Scientist: The surface this nanobody covers is a patch of helix and adjoining loop on a GyrI-like small molecule binding domain-containing protein from Chloroflexota.

The target is: MSQELPKEAMEVTYTTAEEMPQEIKNLIYEQWLPHALRGLLEGVRELPREYRDKVLKKMSRGCGVLGTPVVGVTPGMGLEAYKLHACDLQPPLGPRDIEQFGDVIQVDYHHPLDKDGKPVCHCPFVILGLIEPFPELCQCAANLGAEYIEVATGKPCHKVEVMASPHTTGDPYIRYLVYLKPPVSSNTRDE

The starting nanobody is: QVQLVESGGGSVQAGGSLRLSCAASGRTSSIRLMAWFRQAPGKERENVAVINRKGDRTYYAESVKGRFTISRDNAKNTVYLQMNSLKPEDTAVYYCAAFTVETRGNFIIGADDYWGQGTQVTVSS

Backbone model:
Amino acid sequence: MSQELPKEAMEVTYTTAEEMPQEIKNLIYEQWLPHALRGLLEGVRELPREYRDKVLKKMSRGCGVLGTPVVGVTPGMGLEAYKLHACDLQPPLGPRDIEQFGDVIQVDYHHPLDKDGKPVCHCPFVILGLIEPFPELCQCAANLGAEYIEVATGKPCHKVEVMASPHTTGDPYIRYLVYLKPPVSSNTRDE
Amino acid sequence: QVQLVESGGGSVQAGGSLRLSCAASGRTSSIRLMAWFRQAPGKERENVAVINRKGDRTYYAESVKGRFTISRDNAKNTVYLQMNSLKPEDTAVYYCAAFTVETRGNFIIGADDYWGQGTQVTVSS
């Protein structure tokens, strides 16, 4: 089962990415990166909640680099255009039902279902087998969904709160609230 | 890759009606949504109405609900905005927009927006 490096690659000295043999680059992407990422994500799960939430928010920014073009949101398209686009998204994405109530936007992200009718977590880390699904991934998904709204509207989101998910309430969707402004009488801790 | 040409703007008395048209040409098969936006002097551009490719889903800004109707003619690749019961507050430059996607398999690999040059609508009291 062990993989041997090609002899030519083991004899090459490289100090820059351009000098690195393609076979070594492939091994890094195919083996080293997935194993290192698994360890990192397992570590993130073990953080206290406030630090875990900060890391997951930064992860969602990174995921948004690919996620934004994949979901098809463009800067400044506006919430109404985004709502109409998102409600018809097809597998492997899920449709999103979006409703605005004043300064709060409710989003229901409908998970694709497997053969047995169970919701499928489509986080790439879960699909690739790097981690098992865990409830905080729903917060990560909600953070990413709020980033799509920020792209569409050009306005920042102050808070994202998950109200329902397959892992917390047993629902086949993630329901989350995106707050465009702080609540009027908020005593919520941000830490 | 998509060109949009608006027409139908002009001046009208309060309470009157106008119909805007937006003809799309080029790679129109990539269009998922068509929309009308408007911008009054000193204000941010705002979404007025949106219609999907099939024409079976629409959204309207609250300020125009019940007065404006968006529709499309897919054979002509044209979207319309019927504006009834016009108010001086509707005075603005109206822009047609098209939101496109490019796909590879099941993935969207690109999304773009295209805009017309705008048409002036002026509603006098």
């Amino acid at each position: 089962m062990s993989q041997e490096l090609p002899k030519e690659a083991m004899e090459v000295t490289y100090t820059t990415a351009e000098e690195m043999p393609q076979e070594i680059k492939n091994l890094i992407y195919e083996q080293w990166l997935p194993h290192a990422l698994r360890g990192l994500l397992e570590g993130v799960r073990e953080l206290p909640r406030e630090y875990r939430d900060k890391v997951l928010k930064k992860m969602s920014r990174g995921c948004g680099v690919l996620g934004t073009p994949v979901v098809g949101v463009t800067p400044g398209m506006g919430l109404e255009a985004y709502k109409l686009h998102a409600c018809d998204l097809q597998p492997p994405l899920g449709p999103r039902d979006i409703e605005q109530f004043g300064d709060v936007i409710q989003v229901d992200y409908h998970h694709p279902l497997d053969k047995d009718g169970k919701p499928v977590c489509h986080c790439p880390f879960v699909i690739l087998g790097l981690i098992e699904p865990f409830p905080e991934l729903c917060q990560c998904a909600a953070n990413l969904g709020a980033e799509y709204i920020e792209v569409a509207t050009g306005k920042p989101c102050h808070k994202v709160e998950v109200m329902a998910s397959p892992h917390t309430t047993g629902d086949p969707y993630i329901r989350y609230l995106v707050y465009l402004k702080p609540p009027v009488s908020s005593n919520t801790r941000d830490e | 890759q998509v060109q949009l040409v608006e027409s139908g703007g002009g001046s009208v008395q309060a309470g009157g009606s106008l119909r805007l048209s937006c003809a799309a040409s080029g790679r129109t098969s990539s269009i998922r949504l068509m929309a009308w936006f408007r911008q009054a002097p000193g204000k941010e551009r705002e979404n007025v109405a949106v219609i999907n490719r099939k024409g079976d889903r629409t959204y309207y800004a609250e300020s125009v609900k019940g007065r404006f109707t968006i529709s499309r003619d897919n054979a002509k690749n044209t979207v319309y905005l019927q504006m009834n019961s016009l108010k001086p507050e509707d005075t603005a430059v109206y822009y047609c927009a098209a939101f496109t996607v490019e796909t590879r398999g099941n993935f969207i690999i690109g999304a773009d927006d295209y805009w017309g040059q705008g048409t002036q609508v002026t509603v006098s009291s």

Colleague: Structures and outcomes here are all computed, so they forecast binding without measuring it. Numbering runs sequentially along each chain, not by an antibody scheme. Each round alters the reference, the best design so far.

Scientist: We begin with F99Q. The binder's F99, in CDR3, rests against the target's M77 and A81. What does glutamine do?

Colleague: It is expected to hurt badly. The model cannot place the variant with confidence, perhaps because a polar amide is a poor stand-in for a ring on that nonpolar spot.

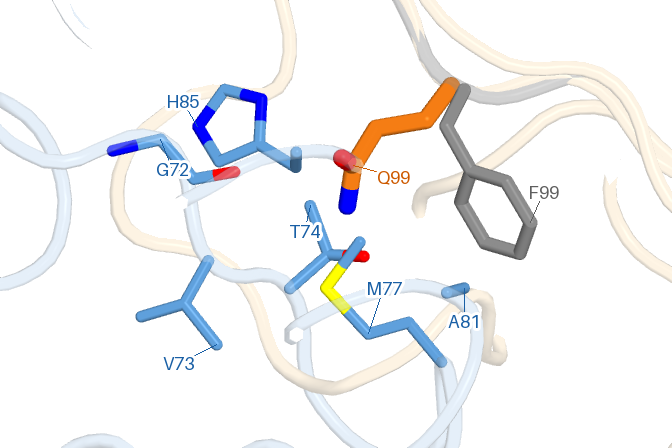
F99Q overlaid on the earlier pose near M77 and A81, with the old side chain gray, the new one orange and target residues blue. Dashes in these pictures mark polar contacts in a single prediction; the text follows the consensus of the predictions, so the two can differ.

Scientist: What about L33I in CDR1, where leucine lies against the target's A81, L84 and H85?

Colleague: That gives a better predicted binder and becomes the reference. Isoleucine meets the same three residues, and its branching may suit the helix better. The contacts alone don't explain the gain: the binder's R32 loses a hydrogen bond to the target's H85 backbone, and its Y59 leaves K83 and L84.

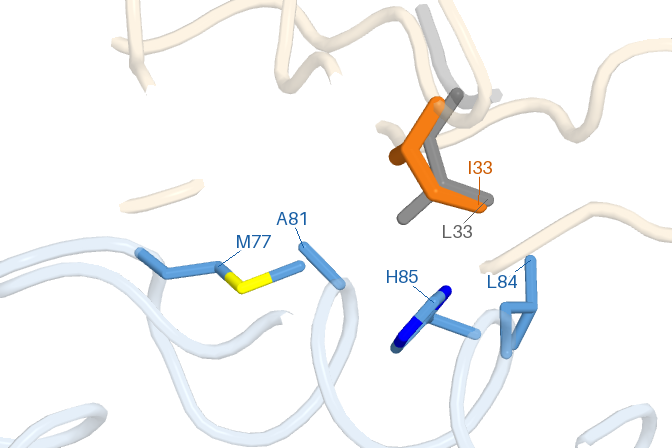
L33I beside the target's A81, L84 and H85.

Scientist: And F107Y? That CDR3 ring sits on the target's P92.

Colleague: Predicted binding hardly moves, so F107 stays. Tyrosine also covers P92, suggesting the hydroxyl adds little.

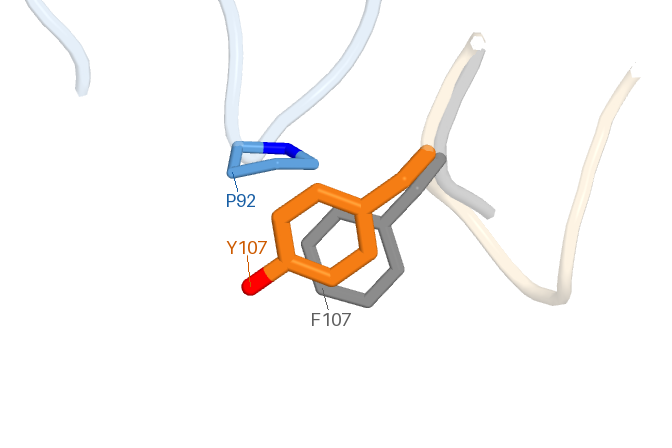
F107Y with the target's P92.

Scientist: Y59F removes a hydroxyl in CDR2, from a ring leaning on the target's E80. Does that matter?

Colleague: It is expected to make no real difference, and the reference stands. Phenylalanine keeps the E80 contact, which apparently needs no hydroxyl.

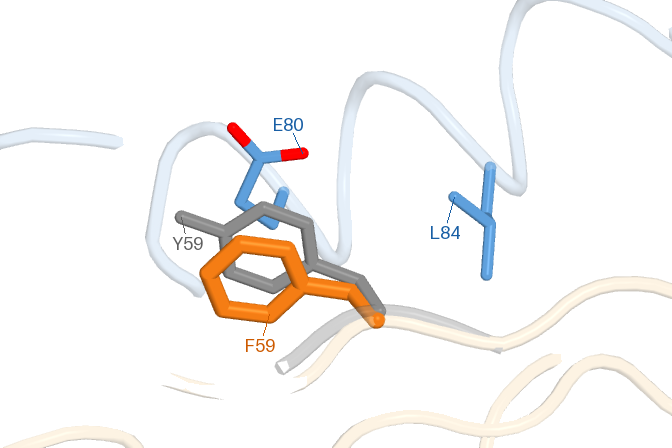
Y59F near the target's E80 and L84.

Scientist: How about D113G in CDR3? The aspartate only grazes the target's T74 and P75.

Colleague: This is expected to help, and it carries forward. Glycine just brushes T74. Shedding a charge or freeing the backbone might be responsible, but no new contact accounts for it.

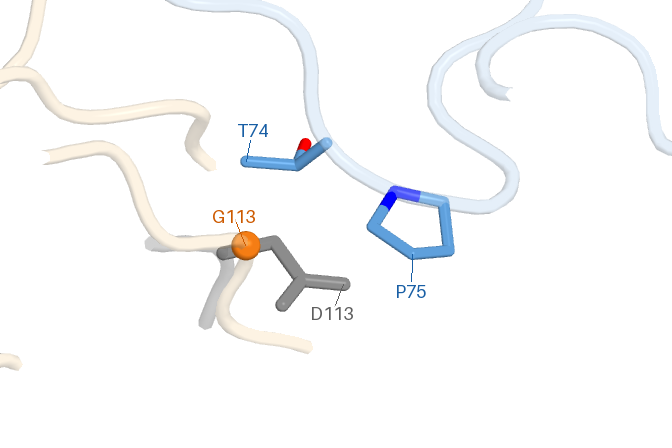
D113G near the target's T74 and P75.

Scientist: Its neighbor also skims the target's T74. What does D112N do?

Colleague: The prediction is about level, so D112 remains. Asparagine touches T74 just as lightly, and charge seems unimportant here.

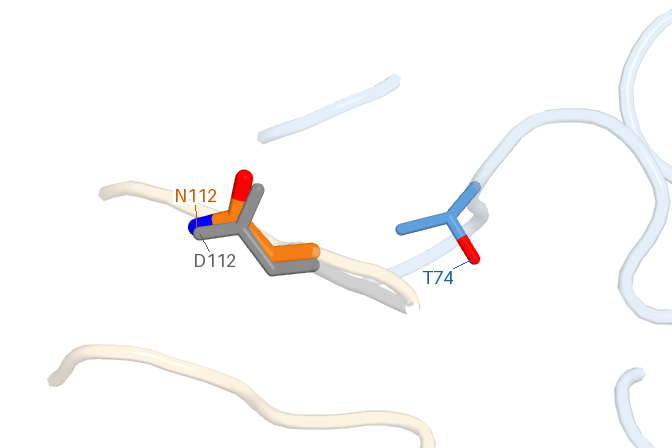
D112N with the target's T74.

Scientist: Now R57K+F99T+I109D+A111P. In CDR2, R57 lies along the target's L84 and C87 and forms a salt bridge with D88. In CDR3, F99 covers M77 and A81, I109 has no lasting contact, and A111 meets G72.

Colleague: The result is a much poorer predicted binder, with no reliable placement. Losing the F99 ring is a suspect, but this round cannot separate the four substitutions.

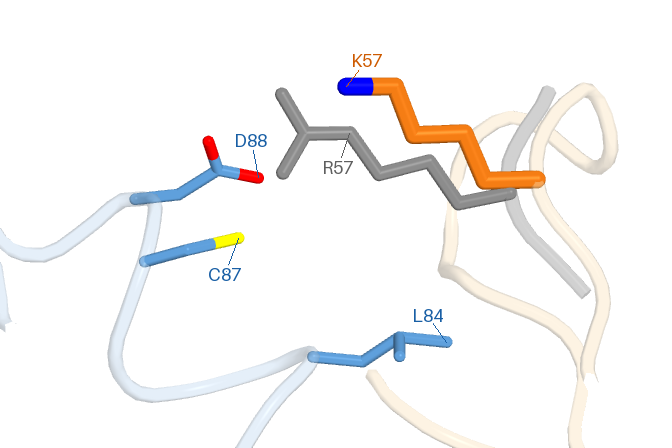
R57K overlaid on the earlier pose near the target's L84, C87 and D88.

Scientist: What of N106L in CDR3, where asparagine lightly touches the target's P91 and P92?

Colleague: It is expected to hurt, so N106 stays. Leucine grazes only P91, and may be adding nonpolar surface with little to bury it against.

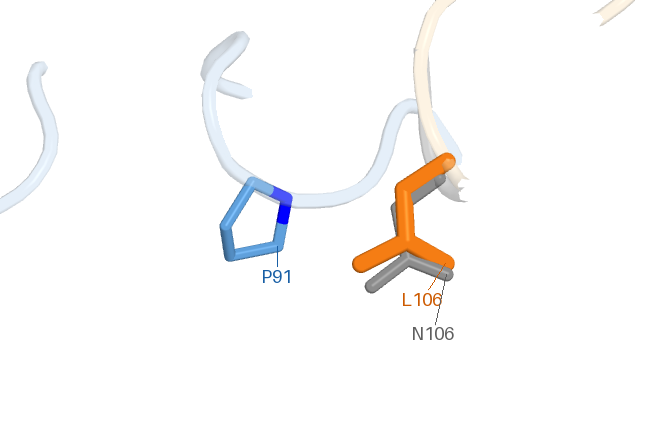
N106L beside the target's P91.

Scientist: F99V keeps a nonpolar side chain where the ring meets the target's M77 and A81. How does it fare?

Colleague: Predicted binding falls sharply, and no dependable pose emerges. Valine is probably too short to fill the ring's space.

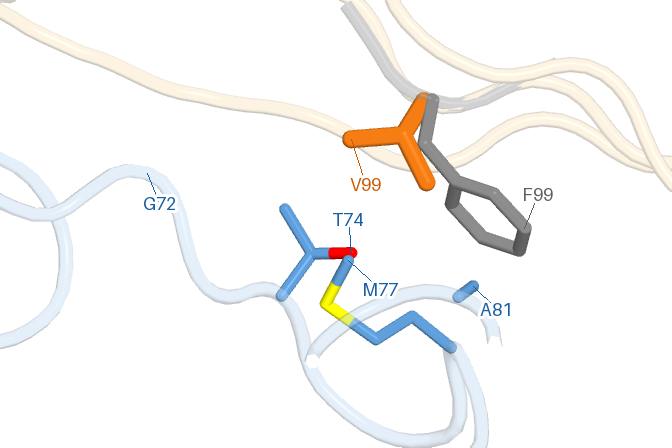
F99V near the target's T74, M77 and A81.

Scientist: Consider R32K+I33L+K54S+D112E. CDR1's R32 hydrogen-bonds to the target's H85, and I33 contacts A81, L84 and H85. CDR2's K54 has no consistent partner, and D112 skims T74.

Colleague: Together they are expected to change little, and none is kept. K32 presses on H85, hydrogen-bonds to its side chain and backbone, and pairs with D88, while the binder's R57 loses its own D88 bridge. L33, S54 and E112 behave like their predecessors. Gains and losses may cancel.

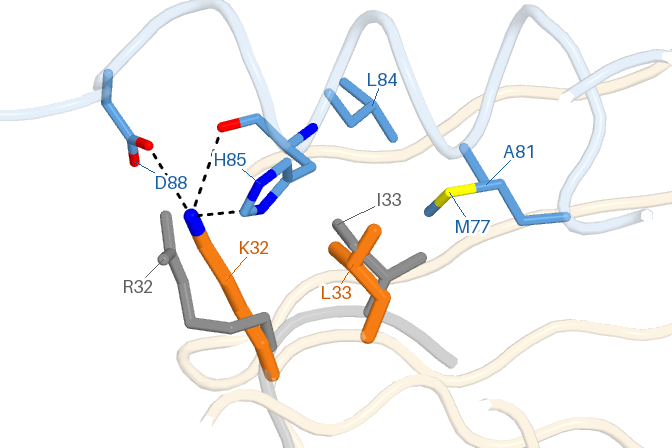
I33L and R32K near the target's A81, L84, H85 and D88.

Scientist: Then R57M+Y59G+V101T+G110I? R57 contacts the target's L84, C87 and D88, and Y59 rests on E80. In CDR3, V101 brushes G72 and H85, and G110 brushes P69.

Colleague: That set is expected to hurt greatly. M57 retains L84 and C87 without the salt bridge, G59 scarcely reaches E80, and T101 keeps its faint contacts. I110 finds no stable partner, and the binder's I108 loses the target's V70. The missing bridge and ring are plausible causes, though neither is isolated.

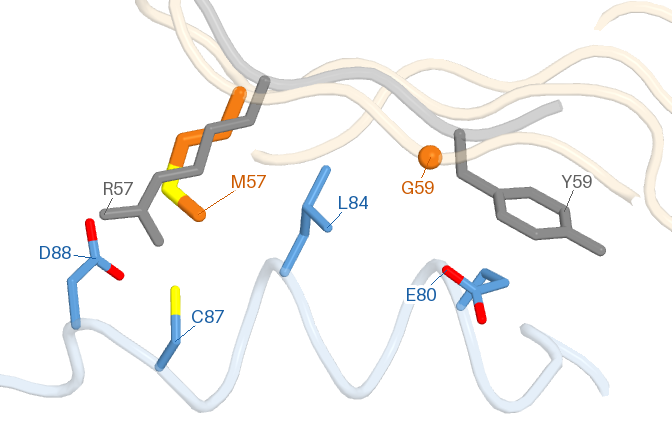
R57M and Y59G with the target's E80, L84, C87 and D88.

Scientist: With F99L, a fairly large nonpolar residue replaces the ring on the target's M77 and A81. What happens?

Colleague: It makes a far poorer predicted binder. Leucine contacts T74, M77 and H85 but loses A81. Greasiness alone seems insufficient, so the ring's size and flatness probably count.

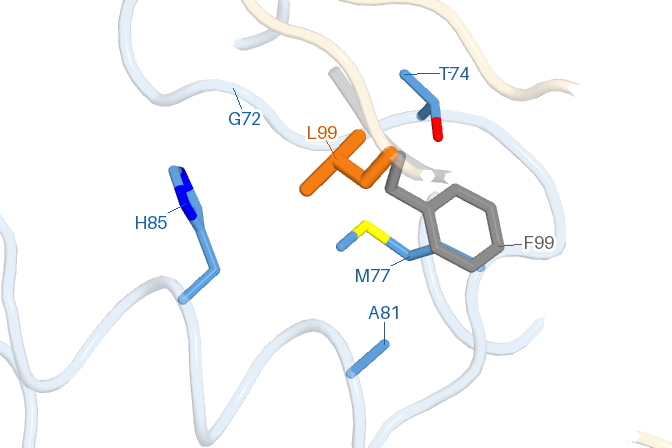
F99L among the target's T74, M77, A81 and H85.

Scientist: F99D+V101F+N106Y+I108T is all in CDR3. F99 sits on the target's M77 and A81 and I108 on V70, while V101 grazes G72 and H85, and N106 grazes P91 and P92.

Colleague: A large loss is predicted, and the binding position becomes uncertain. Putting a charge in place of F99 could suffice, but the others may contribute.

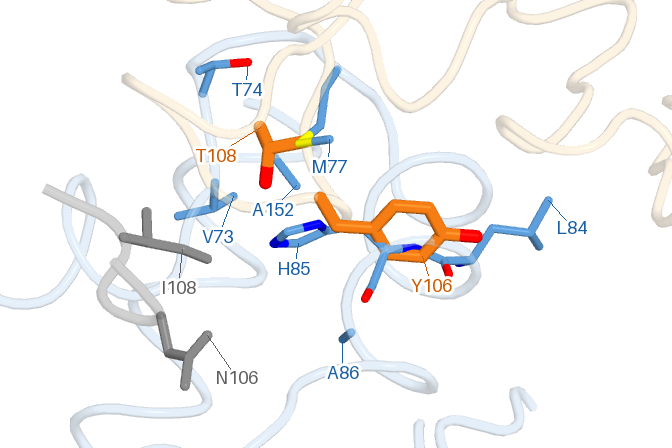
I108T and N106Y overlaid on the earlier pose, with target residues including M77, L84 and H85.

Scientist: What about R32E+T58I+Y59F+F107Y? R32 hydrogen-bonds to the target's H85, CDR2's T58 just reaches L84, and the two rings rest on E80 and P92, respectively.

Colleague: This is a better predicted binder, and all four enter the reference. E32 both hydrogen-bonds to H85 and nestles against it, while the others keep their contacts. The ring swaps were each neutral earlier, which hints at positions 32 or 58, but no single substitution can take the credit.

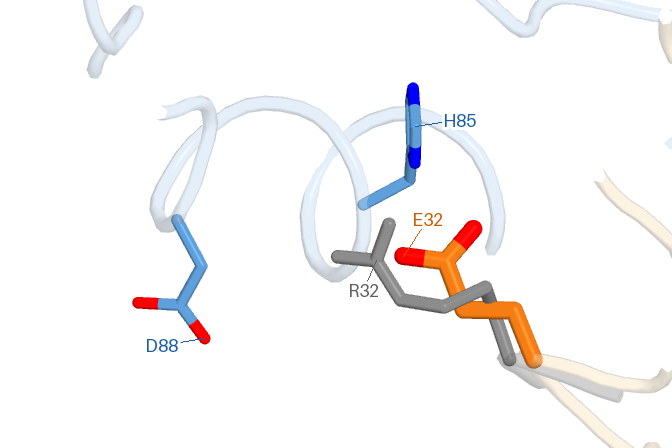
R32E near the target's H85 and D88.

Scientist: And V101S, where valine makes glancing contact with the target's G72 and H85?

Colleague: Serine is expected to hurt, so valine stays. Only the faint H85 contact survives. Valine's bulk may help fill the interface edge or support CDR3.

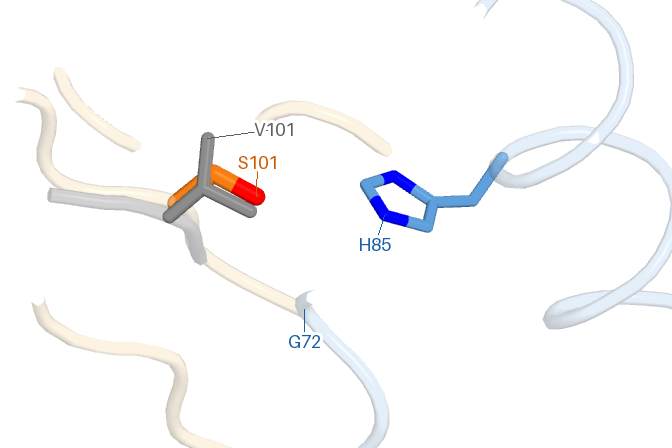
V101S with the target's G72 and H85.

Scientist: E32Q removes the charge from the residue bonded to and lying against the target's H85. Any effect?

Colleague: It comes out about even in the prediction, and E32 is retained. Q32 has no persistent contact, while a salt bridge appears between the binder's E44 and the target's K155. Either that compensates or the H85 bond contributes little.

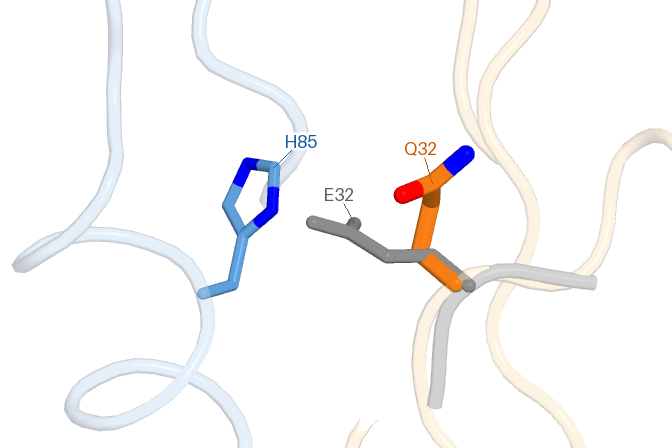
E32Q beside the target's H85.

Scientist: How does I33L+F99L+Y107F+A111M do? On the target, I33 meets A81, L84 and H85, F99 meets M77 and A81, Y107 meets P92, and A111 meets G72.

Colleague: It is a much poorer predicted binder, lacking any convincing pose. F99L was very costly alone and could explain this, leaving methionine's effect unknown.

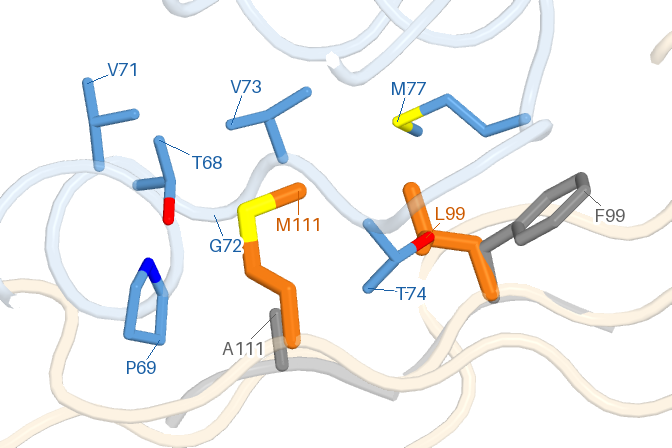
A111M and F99L overlaid on the earlier pose near the target's G72, T74 and M77.

Scientist: And F99T by itself, replacing the ring against the target's M77 and A81?

Colleague: It is expected to hurt severely, with the model unsure where the nanobody sits. Like the other replacements, threonine probably cannot supply the ring's broad face.

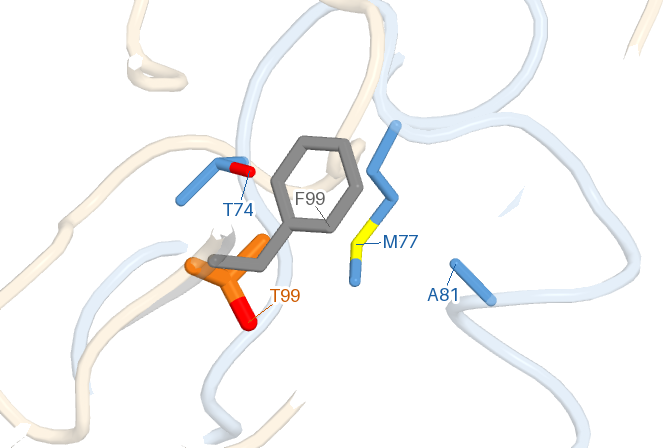
F99T overlaid on the earlier pose near the target's T74, M77 and A81.

Scientist: Which design comes out best overall?

Colleague: The one carrying R32E+L33I+T58I+Y59F+F107Y+D113G. It is a far better predicted binder than the start, with a moderately confident interface.

Its sequence is: QVQLVESGGGSVQAGGSLRLSCAASGRTSSIEIMAWFRQAPGKERENVAVINRKGDRIFYAESVKGRFTISRDNAKNTVYLQMNSLKPEDTAVYYCAAFTVETRGNYIIGADGYWGQGTQVTVSS

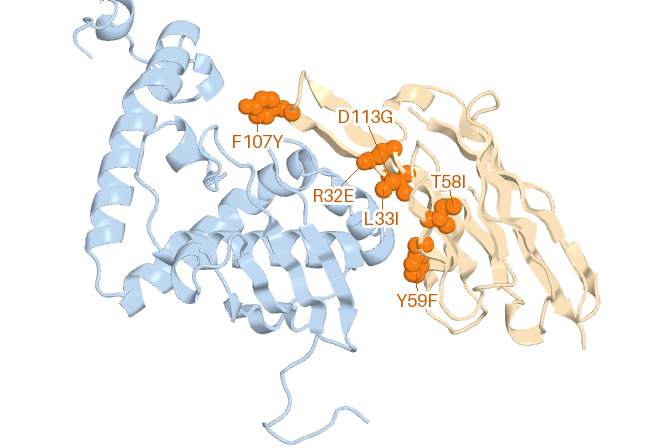
The final complex, with the target pale blue, the binder pale orange and side chains differing from the start as orange spheres.

Scientist: So what does this target want from a binder?

Colleague: Above all, the predictions favor phenylalanine at binder position 99, against the target's M77 and A81, though other aromatics are untested. They favor isoleucine at 33 on the helix face of A81, L84 and H85, with V50 alongside. The best design also keeps R57 paired with the target's D88, I108 and A111 against the V70 to G72 stretch, and rings at 59 and 107 on E80 and P92, where either phenylalanine or tyrosine serves.

At the binder's periphery, glycine is preferred to aspartate at 113, while 32 and 112 appear tolerant. The predictions argue against serine at 101, leucine at 106 and, most strongly, smaller or polar replacements for F99.